Researcher: The target is an S1 motif domain-containing protein from Bacteroidota.
Target sequence: MDLKVGDKVDLIVVRQTALGFTVLIDEEFEGILYLNELYQKIEEGQKLVGYIKKIRDDEKIDVSLQAIGFKHTIVKNEITILNALRNNNGELALHDKSNPDDIKYQLGMSKKAFKSAIGGLYRQKLITITNEGITLGGQQ
Starting binder sequence: SLVEAYKAIFERQKKRLGNMYEYFTENLEKAIEAGASPEEAEKQYEEFLKDFLELAEFITELYEILIEAAQ

This is the structural model for those sequences.
């Protein structure tokens, strides 16, 4: 079995059970999505992106809809970016093509984490993104 | 405005907390009726409570940030 804890996988919801939902992982392996992982409505047949949470000693596979290290990481990073904007007059000269070292130095996060957080802020219409950087606010 | 941005995030996390509680309680009741053992139900509840309280604590932090920004 080539699956490892933390792997990003494709899920298809098969059926509801007493413990949550049985899912098919990457169209190959059976797994369990537990009740405490449910932050949204789940329907049979639904296709989802998930993560391997635990591979049990009996080879049963627990999955989550949240990446390992979930602990509100994306939202915490969004707050970090808003704080940086607050401290720099509503502007940052950082964008999706910025050097990862600059992002790490200024914000203490990886480029991948930065891109996820600015994406979240943008979808919420809380920032504007240009090729010069990001600014607080939008057309909302 | 910065206040509006912090408020938007805070309100979304509050809604998420309420949804989390609602979905968990509804599904746990169904699971018990479908024959989940008391031990399995207790384990699921303990894990839920841990996640729920972590989010609630985070929301408290967001509220403090929002209040500070609104001064």
């Amino acid at each position: 079995m080539d699956l490892k804890v933390g792997d990003k996988v494709d899920l298809i919801v098969v059926r509801q059970t007493a413990l949550g939902f049985t899912v098919l992982i990457d169209e190959e392996f059976e797994g369990i999505l537990y009740l405490n992982e449910l932050y949204q409505k789940i329907e049979e047949g639904q296709k989802l992106v998930g993560y391997i949470k635990k591979i049990r000693d009996d080879e049963k596979i627990d999955v989550s809809l949240q990446a390992i290290g979930f602990k509100h990481t994306i939202v915490k990073n969004e707050i970090t970016i808003l704080n940086a904007l607050r401290n720099n007059n509503g502007e940052l000269a950082l964008h999706d093509k910025s050097n990862p070292d600059d992002i790490k130095y200024q914000l203490g996060m990886s480029k991948k984490a930065f891109k996820s957080a600015i994406g979240g802020l943008y979808r919420q219409k809380l920032i504007t993104i240009t090729n010069e950087g990001i600014t607080l606010g939008g057309q909302q | 405005s910065l206040v509006e941005a912090y408020k938007a995030i805070f309100e979304r996390q509050k809604k998420r907390l309420g949804n989390m509680y609602e979905y968990f309680t509804e599904n746990l009741e169904k699971a018990i009726e479908a024959g989940a053992s008391p031990e399995e139900a207790e384990k699921q509840y303990e894990e839920f409570l841990k996640d729920f309280l972590e989010l609630a604590e985070f929301i408290t932090e967001l509220y403090e940030i929002l209040i500070e920004a609104a001064q």
Structures and effects alike are computed, not measured: each effect is read from how a structure prediction model scores the interface.

Researcher: Take L2I and A34L, both in the binder's helix 1. Leu2 rests against the target's Leu82, Arg86 and Leu136, while Ala34 only grazes Ala18. Are these changes predicted to help or hurt?

Modeller: They help, and by a large predicted margin, so both are carried forward. Ile2 keeps all three of Leu2's contacts. Leu34 now reaches the target's Gln16, Thr17 and Ala18, probably because it is larger than alanine. The two changes come together, so neither can claim the gain.

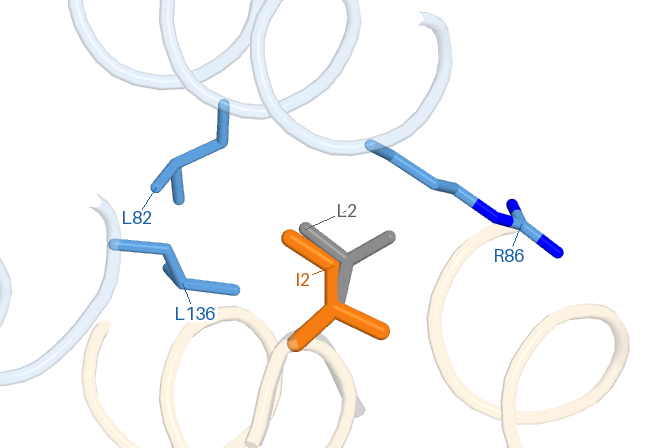
L2I beside the target's Leu82, Arg86 and Leu136, with the old side chain in gray, the new one in orange and the target in blue. These views use one predicted model apiece and draw its polar contacts as dashes; the description keeps to bonds found in a majority of the models.

Researcher: Next, Q13R and F24I, also in helix 1. Gln13 touches the target's Val75, and Phe24 lies against Leu35 and Asn36. Is this mutant predicted to hold onto the target as well as before?

Modeller: No, it is predicted to hold on far less well, and the best design so far stays. Arg13 still meets Val75, but Ile24 has no lasting contact with the target. Isoleucine lacks phenylalanine's broad aromatic ring, which may be why it loses Leu35 and Asn36.

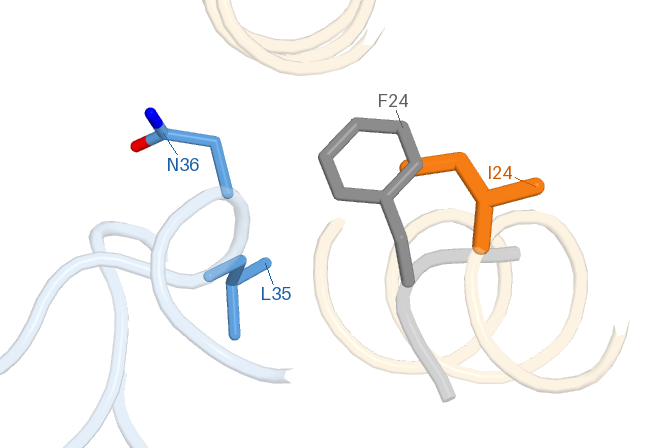
F24I near the target's Leu35 and Asn36.

Researcher: Now Y6V, M20W and Y23Q in helix 1, with A69E in helix 2. Tyr6 touches the target's Ile79, Leu82 and Arg86 and hydrogen-bonds to Asn83. Met20 meets Tyr39, Tyr23 meets Gln40 and Lys41, and Ala69 brushes Arg86. Does predicted binding survive intact?

Modeller: No, it weakens greatly in the prediction, and none of the four is kept. The model doesn't settle on a placement for this mutant, so there are no new contacts to read. One likely factor is that valine is smaller than tyrosine and can't form the side-chain hydrogen bond to Asn83.

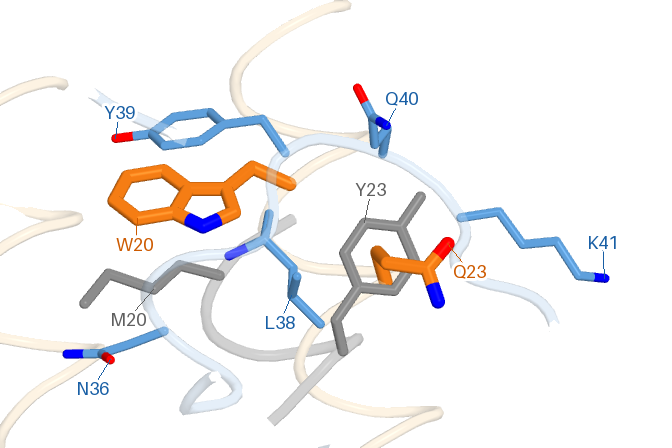
Y23Q and M20W, drawn with the target's Asn36, Leu38, Tyr39, Gln40 and Lys41.

Researcher: In helix 2, consider E47D, F48L, E54K and L62A. Glu47 touches the target's Asn36, which Phe48 just reaches. Glu54 lies at the edge of Lys71 and His72, and Leu62 covers Ile79. Is this mutant predicted to be a weaker or stronger partner?

Modeller: Much weaker, by the prediction, so the best design so far is unchanged. Asp47 and Leu48 make only slight contact with Asn36, Lys54 rests on His72, and Ala62 touches nothing steadily. Alanine is probably too small to replace leucine against Ile79, though four changes at once leave the blame shared.

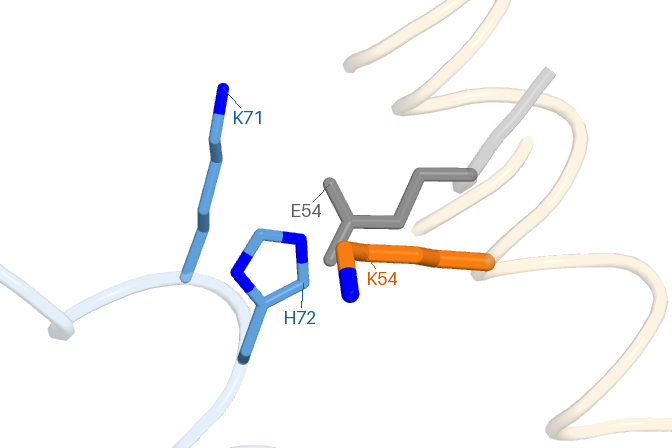
E54K beside the target's Lys71 and His72.

Researcher: Back in helix 1, the changes are I2R, I9R, R16N and L34Q. Ile2 touches the target's Leu82, Arg86 and Leu136; Ile9 touches Ile79 and Leu126; Arg16 touches Tyr39; Leu34 touches Gln16, Thr17 and Ala18. Is this mutant predicted to bind more tightly or more loosely than the best design so far?

Modeller: Much more loosely, as predicted, and all four are dropped. No dependable placement emerges, so the new contacts are unknown. Two arginines replacing greasy side chains would put charge against a largely greasy surface, which likely contributes.

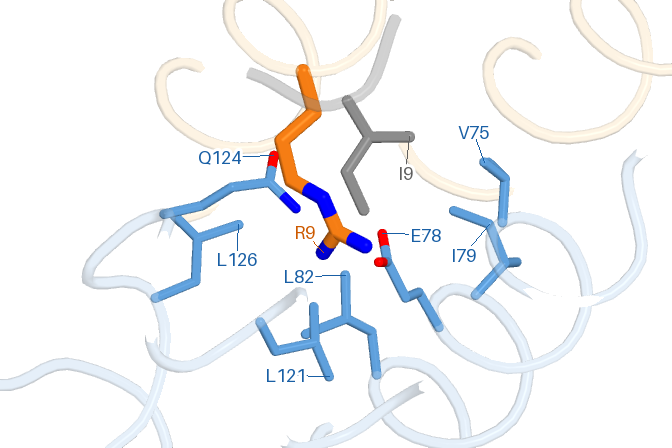
I9R laid onto the earlier design's pose, near the target's Val75, Glu78, Ile79, Leu82, Leu121, Gln124 and Leu126.

Researcher: What about N19D and E29A in helix 1, with F52Y and L55Q in helix 2? Asn19 only skims the target's Tyr39, Glu29 and Phe52 make no steady contact, and Leu55 lies on His72. Is predicted binding gained or reduced?

Modeller: Gained, plainly, in the prediction, and all four changes are carried forward. Gln55 now hydrogen-bonds to His72, which a polar side chain can do and leucine's can't. Glu54 also forms a salt bridge with the target's Lys71. Positions 19, 29 and 52 touch the target no more than before, and the gain can't be assigned to any one change.

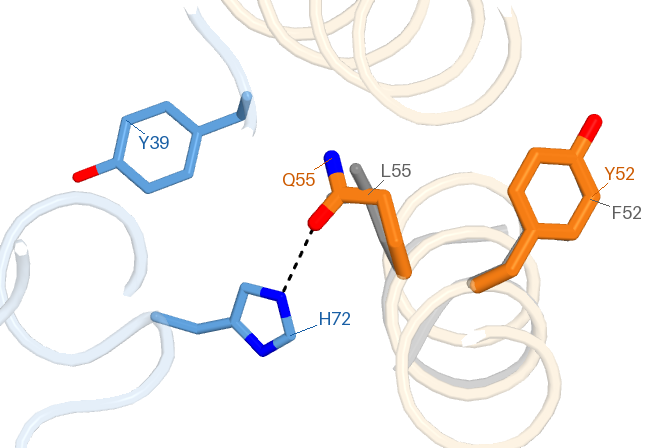
L55Q and F52Y, with the target's Tyr39 and His72.

Researcher: Then Q13E and N27Q in helix 1, with D51N and Q55H in helix 2. Gln13 touches the target's Val75. Asn27 makes a backbone hydrogen bond to Gln16 and meets Phe21 and Leu35. Asp51 hydrogen-bonds to Asn36 and pairs with Lys71, and Gln55 hydrogen-bonds to His72. Are these changes predicted to help or hurt?

Modeller: Neither; the prediction is about level, and the best design so far stays. Glu13 keeps Val75, and Gln27 keeps the backbone bond and adds a side-chain one to Gln16. Asn51 loses the salt bridge but bonds to Tyr39 and to the backbone of Asn36, while His55 rests on His72. Polar contacts lost and gained may roughly cancel.

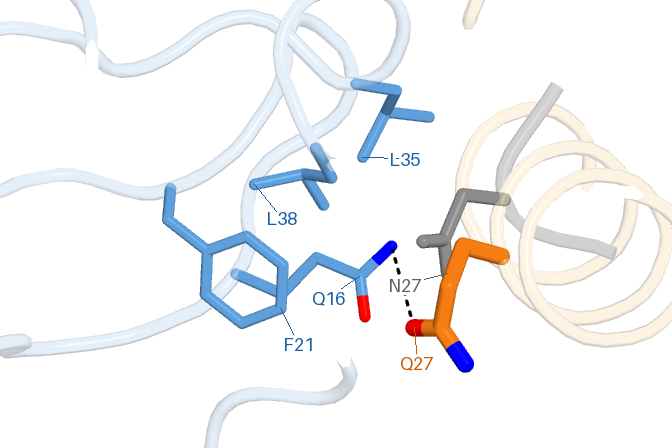
N27Q near the target's Gln16, Phe21, Leu35 and Leu38.

Researcher: Try Y6W in helix 1 with E47S in helix 2. Tyr6 touches the target's Ile79, Leu82 and Arg86 and hydrogen-bonds to Asn83; Glu47 touches Asn36. Is this mutant predicted to hold onto the target as well as before?

Modeller: No, far less well, according to the prediction, and neither change is kept. The model gives no trustworthy placement, so the contacts can't be compared. Tryptophan is aromatic too but lacks tyrosine's hydroxyl, so it may not replace the bond to Asn83.

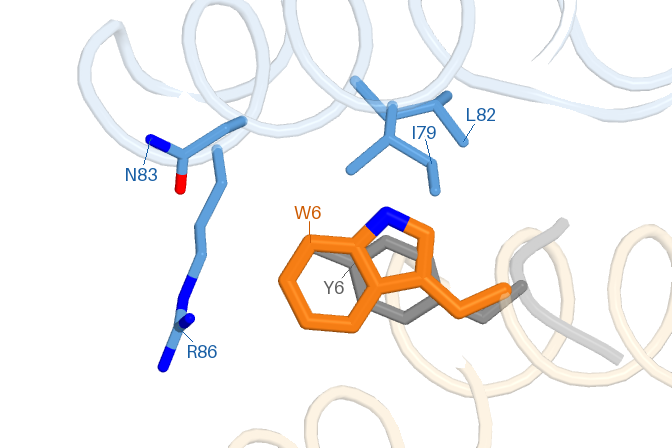
Y6W, with the target's Ile79, Leu82, Asn83 and Arg86.

Researcher: Position 6 again, with Y6M, plus F58V in helix 2. Tyr6 has the contacts just described, and Phe58 covers the target's His72, Val75 and Lys76. Does predicted binding survive intact?

Modeller: No, it weakens greatly in the prediction, and both changes are dropped. Met6 keeps only Arg86, while Val58 meets Ile74 and Ile79 instead. Ala5 and Ala8 lose their contacts too, so the disturbance is wider than the two changed positions. Methionine can't supply tyrosine's hydroxyl, a likely part of the loss.

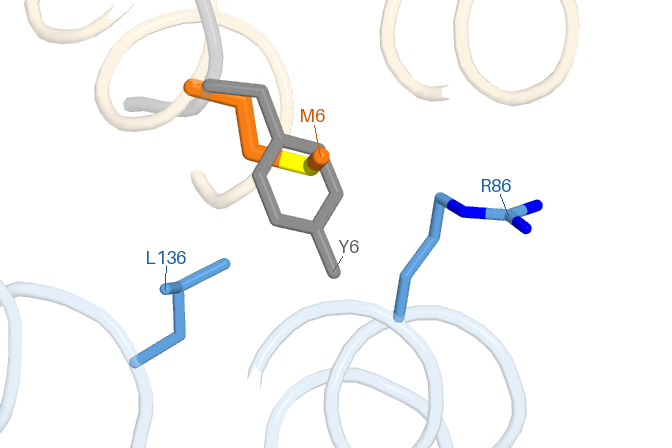
Y6M near the target's Arg86 and Leu136, with the old binder laid onto the new pose.

Researcher: Now I2L, Y6F and R16Q in helix 1, with A36P in the loop between the helices. Ile2 touches the target's Leu82, Arg86 and Leu136, and Tyr6 is as before. Arg16 touches Tyr39, and Ala36 touches Ala18. Is this mutant predicted to be a weaker or stronger partner?

Modeller: Much weaker, by the prediction, so the best design so far stands. Leu2 and Pro36 keep the old contacts, and Gln16 loses Tyr39. Phe6 still covers Ile79 and Leu82 but gives up Arg86 and the bond to Asn83. Phenylalanine is tyrosine without the hydroxyl, so that missing group is a plausible cause, though not an isolated one.

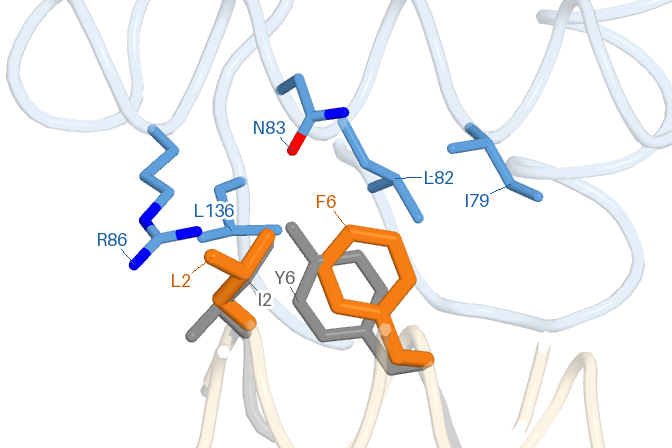
Y6F and I2L, with the target's Ile79, Leu82, Asn83, Arg86 and Leu136.

Researcher: Two in helix 1: A5M and F24L. Ala5 touches the target's Leu82 and Leu126, and Phe24 rests on Leu35. Is this mutant predicted to bind more tightly or more loosely than the best design so far?

Modeller: More loosely, by a plain predicted margin, and neither change is kept. Met5 holds both leucines and adds Leu136, but Leu24 has no steady contact. As with isoleucine there, the missing aromatic ring may matter.

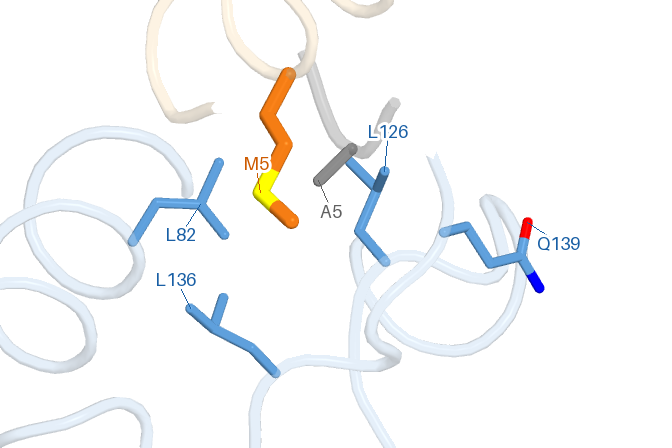
A5M near the target's Leu82, Leu126, Leu136 and Gln139.

Researcher: Four in helix 1: A8P, Q13G, R16Q and Y23W. Ala8 touches the target's Leu126, Gln13 touches Val75, Arg16 touches Tyr39, and Tyr23 touches Tyr39, Gln40 and Lys41. Is predicted binding gained or reduced?

Modeller: Reduced, and heavily, in the prediction; the best design so far remains. Trp23 keeps all of Tyr23's contacts, but positions 8, 13 and 16 lose theirs. Proline and glycine both suit a helix poorly, which probably contributes.

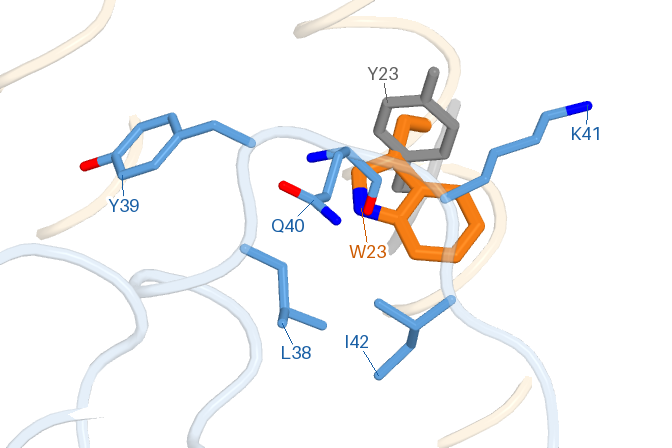
Y23W, with the target's Leu38, Tyr39, Gln40, Lys41 and Ile42.

Researcher: Next, D19H, N27P and L28E in helix 1, with D51Q in helix 2. Asp19 skims the target's Tyr39. Asn27 makes its backbone bond to Gln16 and touches Phe21 and Leu35, which Leu28 also touches. Asp51 bonds to Asn36 and pairs with Lys71. Are these changes predicted to help or hurt?

Modeller: They hurt, plainly, in the prediction, and all are dropped. His19 gains Gln40 and Lys41, and Gln51 bonds to the backbone of Asn36, but Pro27 and Glu28 touch nothing steadily. The loss of Asn27's contacts is a likely factor, since proline fits poorly within a helix.

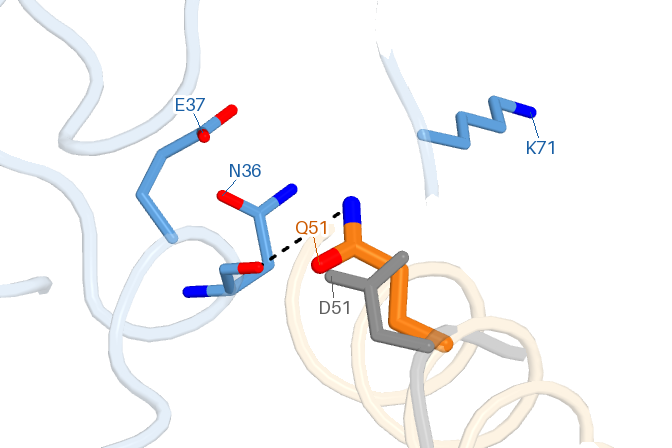
D51Q beside the target's Asn36, Glu37 and Lys71.

Researcher: Consider R16T and D19N in helix 1, with E47Q and D51S in helix 2. Arg16 touches the target's Tyr39, which Asp19 only skims. Glu47 touches Asn36, and Asp51 bonds to Asn36 and pairs with Lys71. Is this mutant predicted to hold onto the target as well as before?

Modeller: Yes, about as well in the prediction, with no gain, so the best design so far stays. Gln47 keeps Asn36, Thr16 and Ser51 have only slight contact, and Asn19 has none. The charges at 16 and 51 may therefore count for little here.

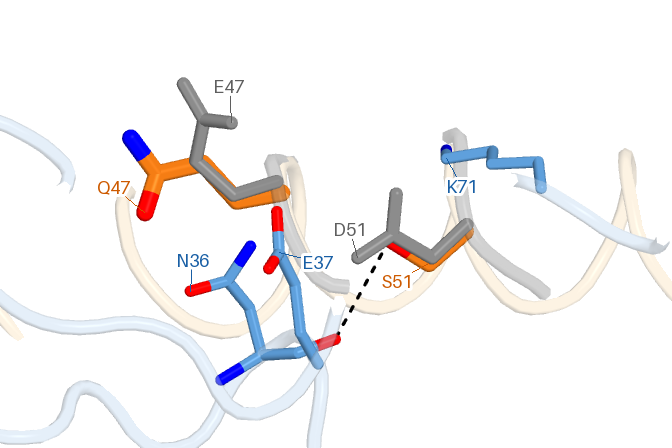
D51S and E47Q, with the target's Asn36, Glu37 and Lys71.

Researcher: Now I2T, Q13D and L34Q in helix 1, with D51N in helix 2. Ile2 touches the target's Leu82, Arg86 and Leu136, Gln13 touches Val75, Leu34 touches Gln16 and Thr17, and Asp51 is as before. Does predicted binding survive intact?

Modeller: No, it weakens greatly in the prediction, and none is kept. Again no reliable placement appears. Polar side chains replace greasy ones at 2 and 34, a likely contributor.

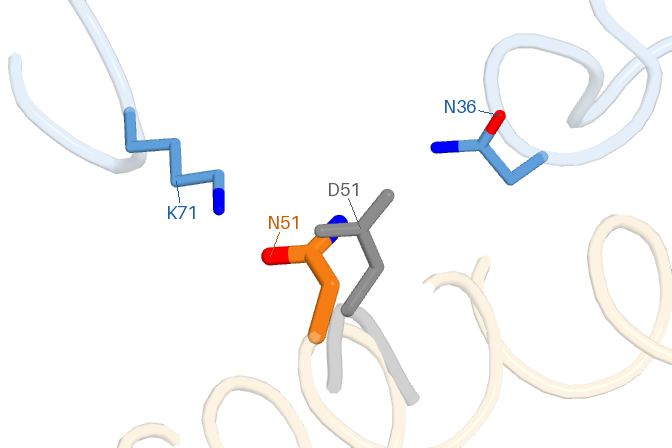
D51N laid onto the earlier design's pose, near the target's Asn36 and Lys71.

Researcher: And S37T in the loop, with D51N, E64Q and L66V in helix 2? Asp51 bonds to the target's Asn36 and pairs with Lys71; the other three make no steady contact. Is this mutant predicted to be a weaker or stronger partner?

Modeller: Stronger, plainly, by the prediction, and all four are carried forward. Asn51 gives up the salt bridge and bonds to the backbone of Asn36. Elsewhere, Ala8 gains a backbone bond to Gln124, and Glu54 bonds to His72. The contacts don't show which change is responsible.

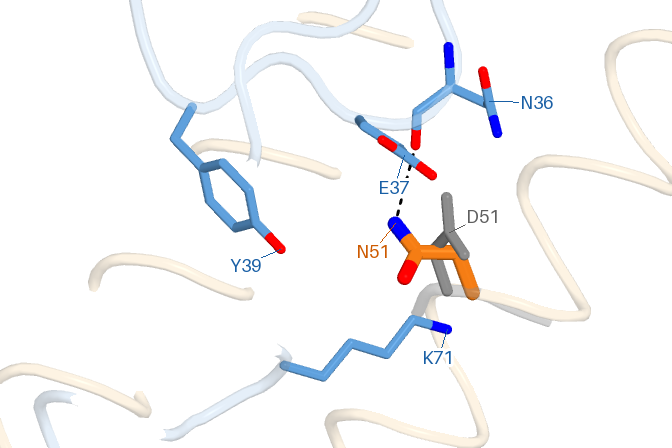
D51N, with the target's Asn36, Glu37, Tyr39 and Lys71.

Researcher: Which design is the overall best?

Modeller: This latest mutant, predicted to be far better than the start. It carries L2I, A34L, N19D, E29A, F52Y, L55Q, S37T, D51N, E64Q and L66V.
Final binder sequence: SIVEAYKAIFERQKKRLGDMYEYFTENLAKAIELGATPEEAEKQYEEFLKNYLEQAEFITELYQIVIEAAQ

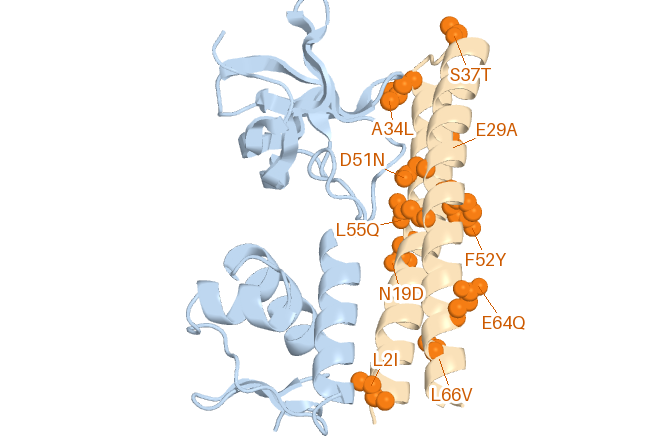
The whole final complex, target in pale blue and binder in pale orange, with side chains that differ from the start as orange spheres.

Researcher: What does this target want from a binder?

Modeller: The predictions favor a greasy face on helix 1. Isoleucine at 2 and 9 and leucine at 34 meet the target's greasy patches, and mutants with polar or charged replacements there fall far behind. Tyrosine looks best at 6: valine, tryptophan, methionine and phenylalanine all appear in much weaker mutants. Phenylalanine is favored at 24, where isoleucine and leucine both lose contact. In helix 2, Phe58 and Leu62 continue the greasy face, each tested only once.

Polar side chains suit the rim near the target's Asn36, Tyr39 and His72. Position 51 accepts asparagine or serine, and 55 accepts glutamine or histidine. Position 27 tolerates asparagine or glutamine, but proline there comes with a loss.

So avoid charge at 2 and 9, shrinking the large greasy contacts, and proline within helix 1. Every mutant combines several changes, so these remain predicted tendencies, not proof about single residues.